The target is a predicted acetyltransferase or hydrolase with the alpha/beta hydrolase fold, from Eubacteriales, possibly a single domain of it.

Target sequence: MEVLKETGASKVNVIAHSKGGLDTRYAISRLGMSQYVASLTTINTPHRGCEFADYLLDKIPEAAKQKIADGYNAALKKLGDLKPDFLAAVEDLTASACRNLNEEVVDQPNVYYQSVGSKLNVASGGRFPLNFSYELVKYFDGSNDGLVSESSFPWGEDYHFLTVDGKRGISHGDMIDLNRENIQGFDVREFYVELVHGLKEKGL

Starting minibinder sequence: GSKTVEIVATKNEDGSYKDISIAITTDEAIYLLIYREGKAVILRLNPDETVEARVEDITAEEFFEIAESI

This is the structural model for those sequences.
Amino acid sequence: MEVLKETGASKVNVIAHSKGGLDTRYAISRLGMSQYVASLTTINTPHRGCEFADYLLDKIPEAAKQKIADGYNAALKKLGDLKPDFLAAVEDLTASACRNLNEEVVDQPNVYYQSVGSKLNVASGGRFPLNFSYELVKYFDGSNDGLVSESSFPWGEDYHFLTVDGKRGISHGDMIDLNRENIQGFDVREFYVELVHGLKEKGL
Amino acid sequence: GSKTVEIVATKNEDGSYKDISIAITTDEAIYLLIYREGKAVILRLNPDETVEARVEDITAEEFFEIAESI
Repeated sequence: MEVLKETGASKVNVIAHSKGGLDTRYAISRLGMSQYVASLTTINTPHRGCEFADYLLDKIPEAAKQKIADGYNAALKKLGDLKPDFLAAVEDLTASACRNLNEEVVDQPNVYYQSVGSKLNVASGGRFPLNFSYELVKYFDGSNDGLVSESSFPWGEDYHFLTVDGKRGISHGDMIDLNRENIQGFDVREFYVELVHGLKEKGL
Repeated sequence: GSKTVEIVATKNEDGSYKDISIAITTDEAIYLLIYREGKAVILRLNPDETVEARVEDITAEEFFEIAESI
């Protein structure tokens, strides 16, 4: 009798960055993964859309759109994406796409959900293309991490918003240590150690 | 020098401009100029991938004048 509970795989805690947070929410709700997942922590995930995605698709002329997309595709390639296609990915990040996702996908009661966000303080705190999208998003939409508005990050039972003093800030890419830059007042590796520790303290 | 200009715009019901986006590609830089309801952001992407930004509260006519000056 008790052996059957032990053949159930141990549940995992998932930490997902950016669009990966949306993909994981979908998998938990619609693809039967809730039985394998104890928690989801999203890192800088555009739960309510990324205004820059809407701008890129609808408002930015083709020459500039392609240059920006080339910058993001280069970053995705550094992360191991063999065939990056940022323009295709942003179609899932518009306000309407995320609204449709949120209507289709329901958080599962057996899964603990929390989110983390951050912001840049100046454009130069991010490398291209984040320095470019930061300026556009800031002027029209406000505080952002170089790509995603602060207002899109909160999700689940707990929300943690990361900031540092000074002129740099914490970018969308800093949350995965993309360029391995030192940030005064923030150690991204220590952050993840503390995050995992906090999950253990919750019994997860 | 070659210079490529692309424009995307939408209008309000009264014919005034609601949104205008202009991309200007030159040998030296790519410019993106965005106008929305009396506000403009002008971005210049330099060859070294630094970005220069200028923000203005202006009319659509003044916005077009800035774009024409590039």

All structures and binding outcomes here are computed predictions, not laboratory measurements.

## Variant 1: position 23

The binder's Ala23, on strand 2, rests against the target's Pro61. After replacing Ala23 with Leu, does the binder attach better than before?

Result: Yes, it is predicted to attach better, and Ala23 to Leu gives the new incumbent, the design on which the next variant is built. Leucine keeps the Pro61 contact and also reaches the target's Ala63 and Ala64, probably covering nonpolar surface that alanine leaves open. Contacts shift elsewhere too, with the binder's Arg36 gaining a salt bridge to the target's Glu51.

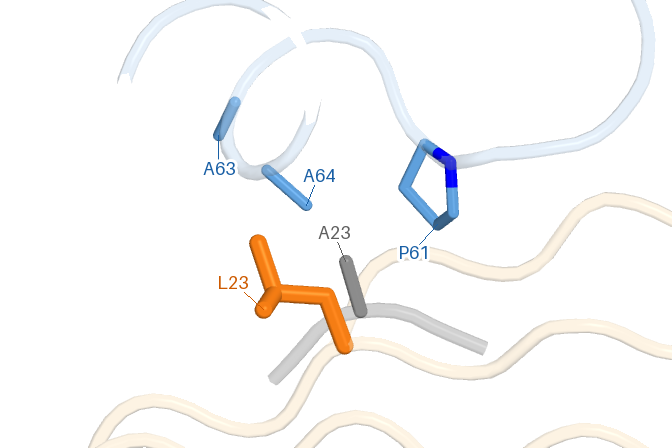
Ala23 to Leu, with the old side chain gray, the new one orange, and the target's Pro61, Ala63 and Ala64 blue. Each close-up shows one of several predicted models, with close polar atoms joined by dashes; some don't hold up in repeat predictions, and the text doesn't count them.

## Variant 2: position 43

On strand 4, the binder's Leu43 lies against the target's Phe132, Glu135 and Leu136. Would binding be better or worse after Leu43 to Ala?

Result: Far worse, the prediction says, so the incumbent stays. No reliable bound arrangement emerges. A lone methyl group likely leaves a gap against this largely hydrophobic stretch of helix.

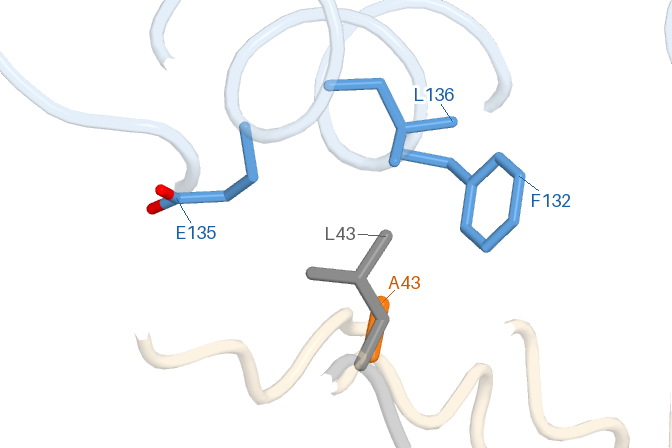
Leu43 to Ala beside the target's Phe132, Glu135 and Leu136.

## Variant 3: position 6

Glu6, on the binder's first strand, touches the target's Pro61 and hydrogen bonds to the backbone of its Glu62. What does Glu6 to Met do to the strength of the complex?

Result: It greatly weakens the modelled complex, and Glu6 is kept. The binder can no longer be placed with confidence. Methionine has similar reach but no carboxylate, so the likely cost is the hydrogen bond to the target's backbone.

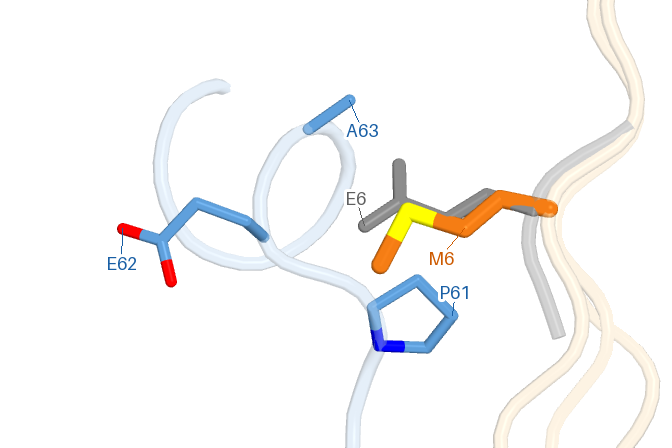
Glu6 to Met, overlaid on the incumbent's pose, with the target's Pro61, Glu62 and Ala63.

## Variant 4: position 36

The binder's Arg36, on strand 3, forms a salt bridge with the target's Glu51, touches its Tyr55, Tyr139 and Phe140, and makes a backbone hydrogen bond to Tyr139. Does Arg36 to Met improve complementarity at the interface?

Result: No, predicted binding worsens sharply, and the incumbent stands. Methionine meets the target's Tyr55, Lys59 and Phe140 but makes neither polar link. A sizeable hydrophobic side chain may be a poor match for the charges and hydroxyl groups around these rings.

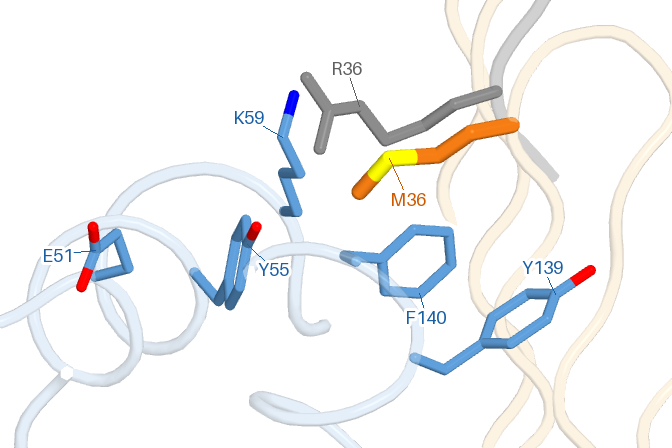
Arg36 to Met among the target's Glu51, Tyr55, Lys59, Tyr139 and Phe140.

## Variant 5: position 36

The binder's Arg36 still pairs with the target's Glu51 and leans on its Tyr55, Tyr139 and Phe140. At a best estimate, does Arg36 to Tyr strengthen, weaken or preserve binding?

Result: It weakens binding greatly, by this estimate, and arginine remains. The pose is too uncertain to assign contacts. A rigid, bulky ring may be hard to fit among the target's own aromatic side chains.

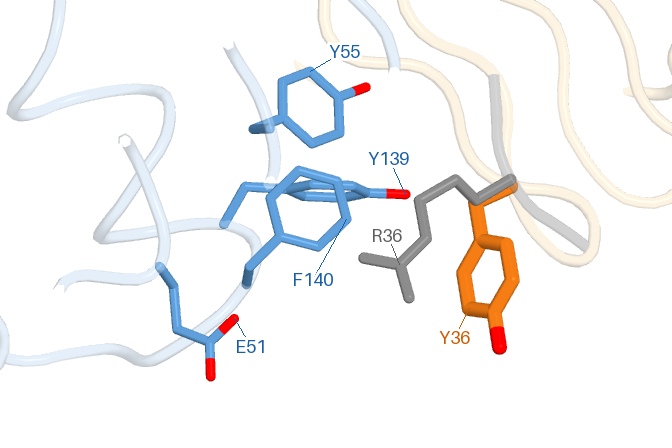
Arg36 to Tyr with the target's Glu51, Tyr55, Tyr139 and Phe140.

## Variant 6: position 19

Asp19, on the binder's second strand, forms a salt bridge with the target's Lys59. After Asp19 to Asn, does the binder attach better than before?

Result: No, it is expected to attach far less well, so Asp19 stays. Asparagine still touches Lys59, but without the salt bridge. Other links also go, including those from the binder's Glu6 and Arg36 to the target's Glu62 and Glu51, respectively. Since aspartate and asparagine are nearly the same size, the missing negative charge is the probable cause.

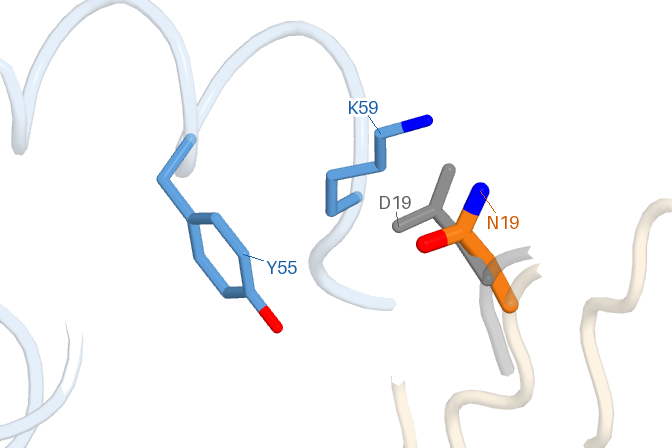
Asp19 to Asn near the target's Tyr55 and Lys59.

## Variant 7: position 30

The binder's Ile30, on strand 3, only grazes the target's Lys67. Would the binder bind better or worse after Ile30 to Phe?

Result: Better, as modelled, and Phe30 joins Leu23 in the incumbent. The ring lies against the target's Ala64 and Lys67, while the binder's Leu45 gains contact with the target's Phe132. The broad nonpolar face probably spans a space that isoleucine cannot, reaching alanine's methyl group and lysine's hydrocarbon stem.

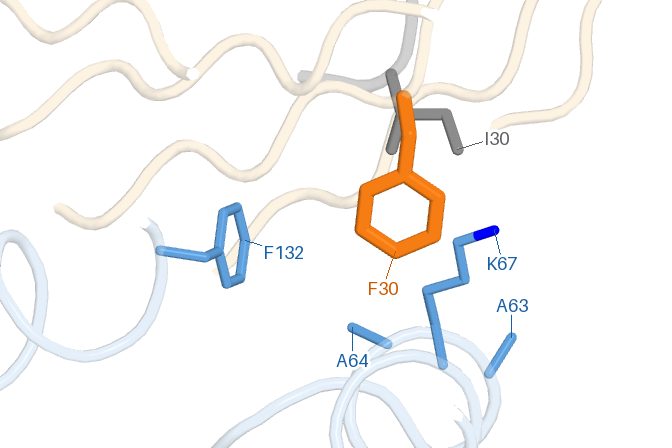
Ile30 to Phe with the target's Ala63, Ala64, Lys67 and Phe132.

## Variant 8: position 30

The binder's Phe30 now covers the target's Ala64 and Lys67. What does Phe30 to Glu do to the strength of the complex?

Result: It is predicted to weaken it severely, and Phe30 is retained. Glutamate forms a salt bridge with Lys67 but lets go of Ala64, and the binder's Leu32 and Leu45 lose contact with the target's Ile60 and Phe132, respectively. The charge pair apparently cannot repay the lost nonpolar packing.

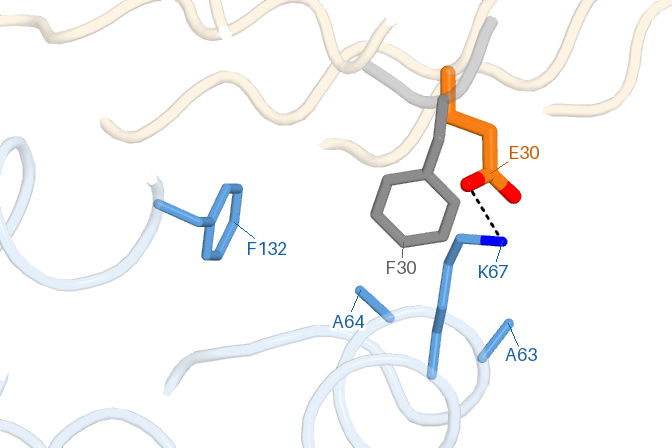
Phe30 to Glu beside the target's Ala63, Ala64, Lys67 and Phe132.

## Variant 9: position 30

Phe30 to Tyr adds a hydroxyl to the binder ring that sits on the target's Ala64 and Lys67. Does this replacement improve complementarity?

Result: No, computed binding is much worse, and the incumbent holds. Tyrosine touches only Lys67, and the binder's Leu32 and Ile34 each lose a contact. The hydroxyl may crowd the site or be costly to remove from water, displacing the ring.

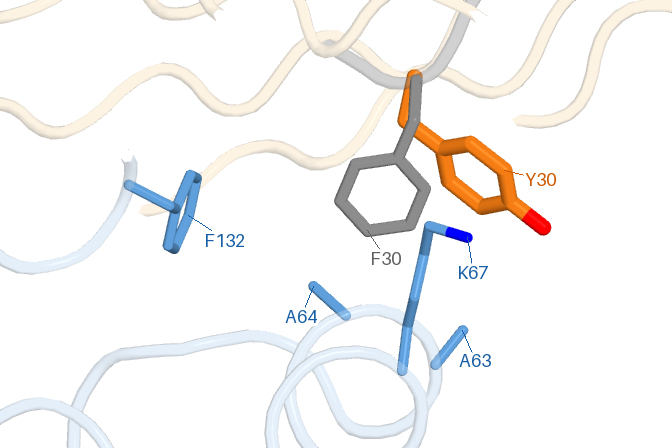
Phe30 to Tyr near the target's Ala63, Ala64, Lys67 and Phe132.

## Variant 10: position 39

The binder's Lys39, on strand 4, lies along the target's Tyr139 and makes a backbone hydrogen bond to it. Is Lys39 to Ala likely to strengthen, weaken or preserve binding?

Result: It weakens binding, by this estimate, so lysine stays. The backbone bond survives but the packing against Tyr139 does not, suggesting that a long side chain is useful here.

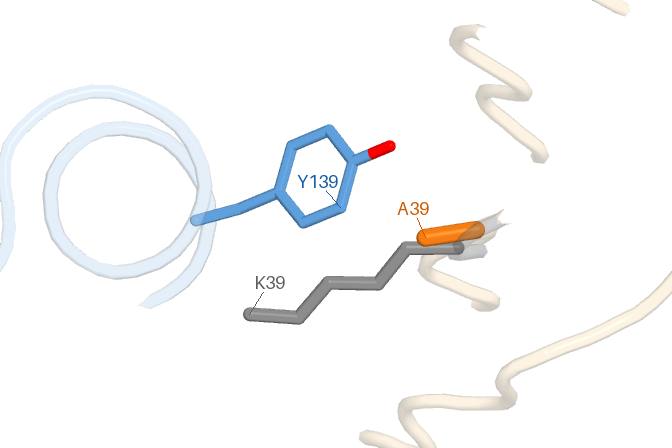
Lys39 to Ala beside the target's Tyr139.

## Variant 11: position 41

Val41, also on the binder's fourth strand, touches the target's Tyr139. After Val41 to Leu, does the binder attach better than before?

Result: Yes, predicted attachment improves, and Leu41 enters the incumbent. Leucine keeps Tyr139 and adds the target's Leu136. Its extra carbon likely lets it bridge these two residues on successive turns of the helix.

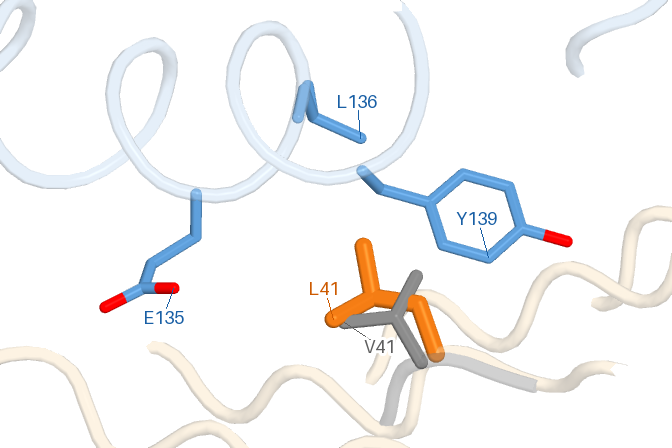
Val41 to Leu with the target's Glu135, Leu136 and Tyr139.

## Variant 12: position 39

The binder's Lys39 still has its packing and backbone hydrogen bond with the target's Tyr139. Would binding be better or worse after Lys39 to Arg?

Result: Neither, it is expected to be similar, and the incumbent keeps lysine. Arginine reproduces both contacts, presumably because it is also long, flexible and positively charged.

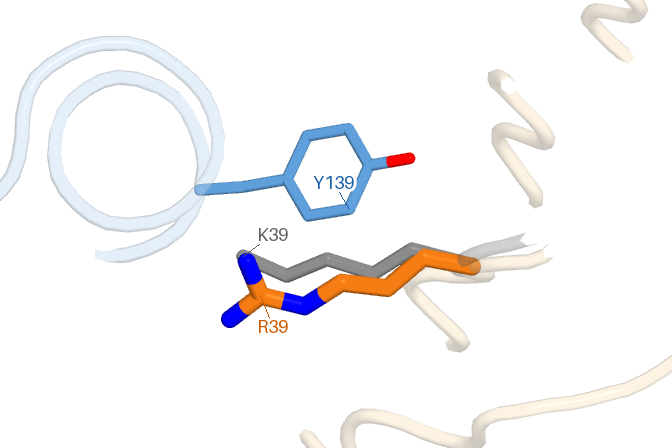
Lys39 to Arg next to the target's Tyr139.

## Variant 13: position 43

The binder's Leu43 sits against the target's Phe132, Glu135 and Leu136. What does Leu43 to Phe do to the strength of the complex?

Result: It weakens the modelled complex, so leucine remains. The ring touches Phe132 and Glu135 but misses Leu136. With alanine also faring poorly, this site seems to favor leucine's particular size and branched shape.

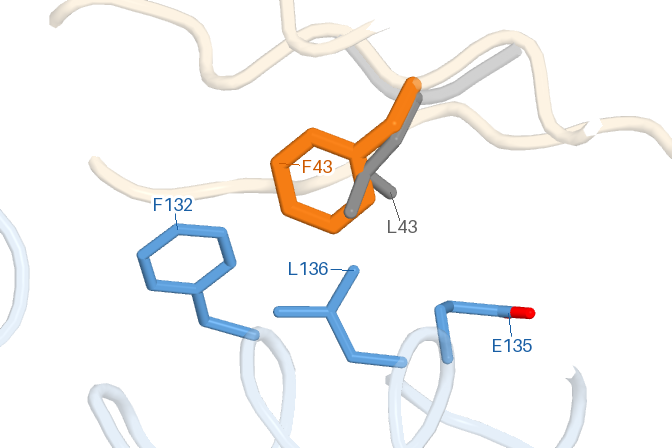
Leu43 to Phe with the target's Phe132, Glu135 and Leu136.

## Variant 14: position 36

In this incumbent, the binder's Arg36 pairs with the target's Glu51, touches its Tyr139 and Phe140, and makes a backbone hydrogen bond to Tyr139. Does Arg36 to Asn improve complementarity?

Result: No, predicted binding is about unchanged, and Arg36 is carried forward. Asparagine touches and hydrogen bonds to Tyr139, which also gains a contact from the binder's Val55. The salt bridge thus appears dispensable, at least in this design. A small polar residue may fit where the bulkier, more hydrophobic methionine and tyrosine do not.

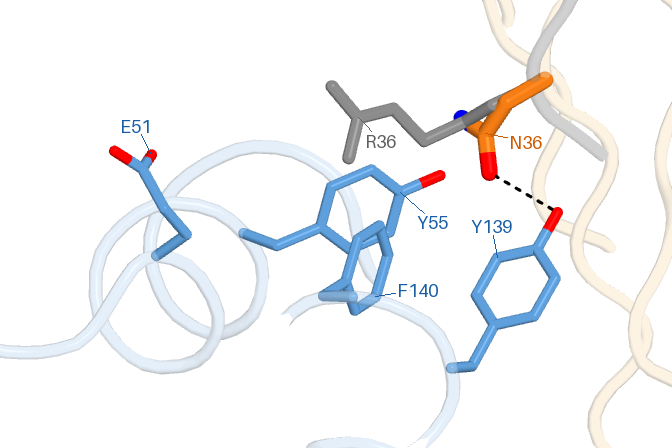
Arg36 to Asn among the target's Glu51, Tyr55, Tyr139 and Phe140.

## Variant 15: position 8

The binder's Val8, on strand 1, contacts the target's Lys59 and Pro61. At a best estimate, does Val8 to Leu strengthen, weaken or preserve binding?

Result: It preserves binding, by this estimate, and the incumbent is unchanged. Leucine adds the target's Ile60 to those contacts, while the binder's Ser21 loses a hydrogen bond to the target's Tyr55. The two changes may offset each other, or both may matter little.

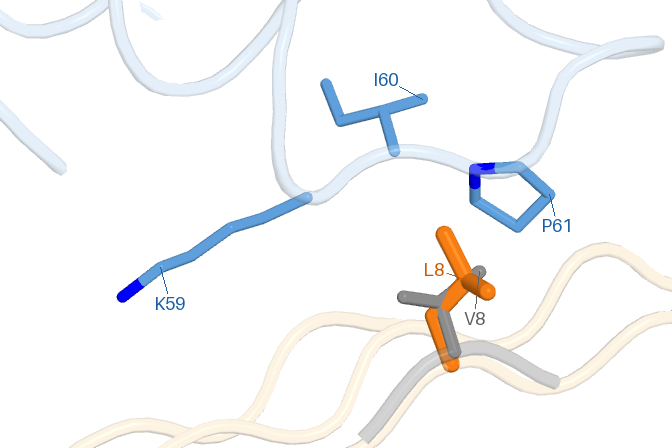
Val8 to Leu near the target's Lys59, Ile60 and Pro61.

## Variant 16: position 41

The binder's Leu41 spans the target's Leu136 and Tyr139. After Leu41 to Glu, does the binder attach better than before?

Result: No, it is predicted to attach far less well, and Leu41 stays. No dependable pose is found. Pressing a carboxylate against this hydrophobic patch would probably strip it of water without supplying a positive partner.

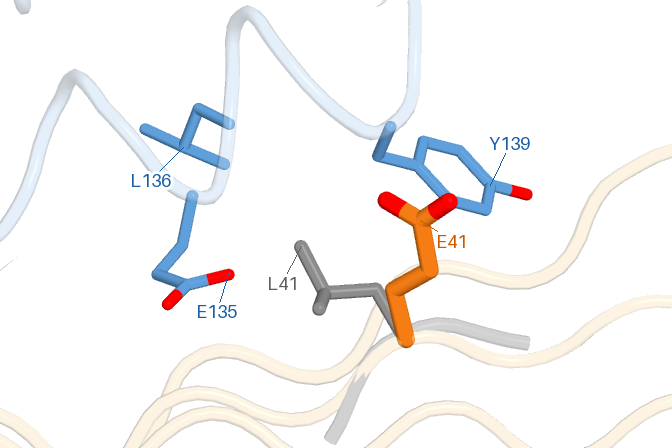
Leu41 to Glu, overlaid on the incumbent's pose, with the target's Glu135, Leu136 and Tyr139.

## Variant 17: position 6

The binder's Glu6 touches the target's Pro61 and now hydrogen bonds to the backbone of its Ala63. Would the binder bind better or worse after Glu6 to Val?

Result: Worse, according to the prediction, so glutamate is kept. Valine still meets Pro61 but cannot make the hydrogen bond. As with methionine, the likely shortcoming is the lack of an acceptor for backbone amides at the start of the target's helix.

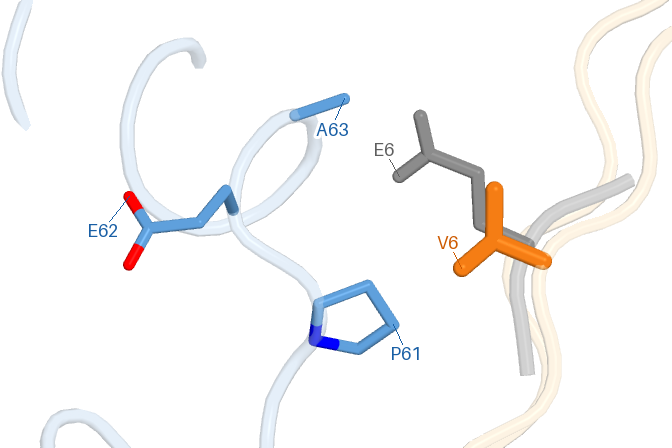
Glu6 to Val beside the target's Pro61, Glu62 and Ala63.

## Variant 18: position 8

The binder's Val8 rests on the target's Lys59 and Pro61. What does Val8 to Pro do to the strength of the complex?

Result: Nothing notable is predicted, and valine stays. Proline makes no consistent target contact. The binder's Ile7 picks up the target's Lys59, while the binder's Glu6, Asp19 and Ser21 each lose a contact. These shifts do not explain why the replacement is tolerated.

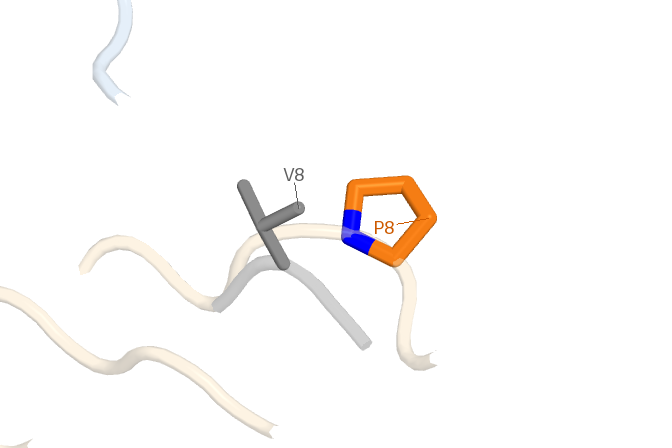
Val8 to Pro, with the incumbent overlaid on the new pose and no target residue near enough to draw.

## The best design and what the target favors

The best design combines Ala23 to Leu, Ile30 to Phe and Val41 to Leu, and is predicted to bind far better than the start.

Final sequence: GSKTVEIVATKNEDGSYKDISILITTDEAFYLLIYREGKALILRLNPDETVEARVEDITAEEFFEIAESI

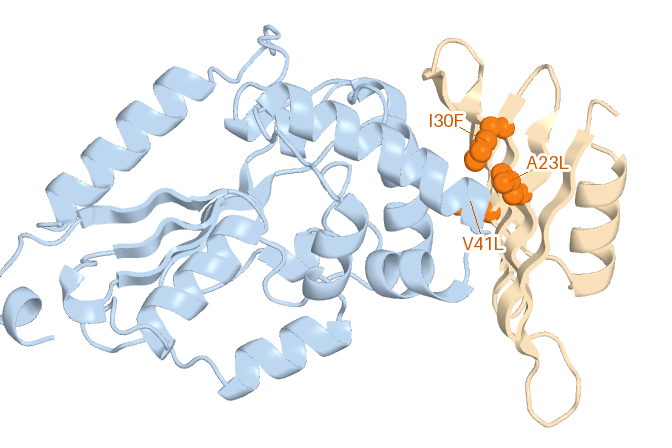
The whole final complex, with the target pale blue, the binder pale orange, and the side chains that differ from the start as orange spheres.

The predictions favor a binder sheet with well-fitted nonpolar side chains over two target regions. The binder's Leu23 and Phe30 cover the target's Pro61, Ala63, Ala64 and Lys67, while its Leu41 and Leu43 lie along the target helix bearing Phe132, Leu136 and Tyr139. The binder's Leu32 and Ile34 pack between these regions, though no variant tests them.

Around that core, the predictions favor binder residues that offer a hydrogen bond acceptor at position 6, a negative charge at 19 facing the target's Lys59, and a long side chain, lysine or arginine, at 39. Position 36 accepts polar arginine or asparagine, and position 8 tolerates valine, leucine or proline.

The binder choices to avoid, by these predictions, are glutamate at 30 or 41, tyrosine at 30, alanine or phenylalanine at 43, methionine or tyrosine at 36, a nonpolar residue at 6, a neutral amide at 19, and alanine at 39.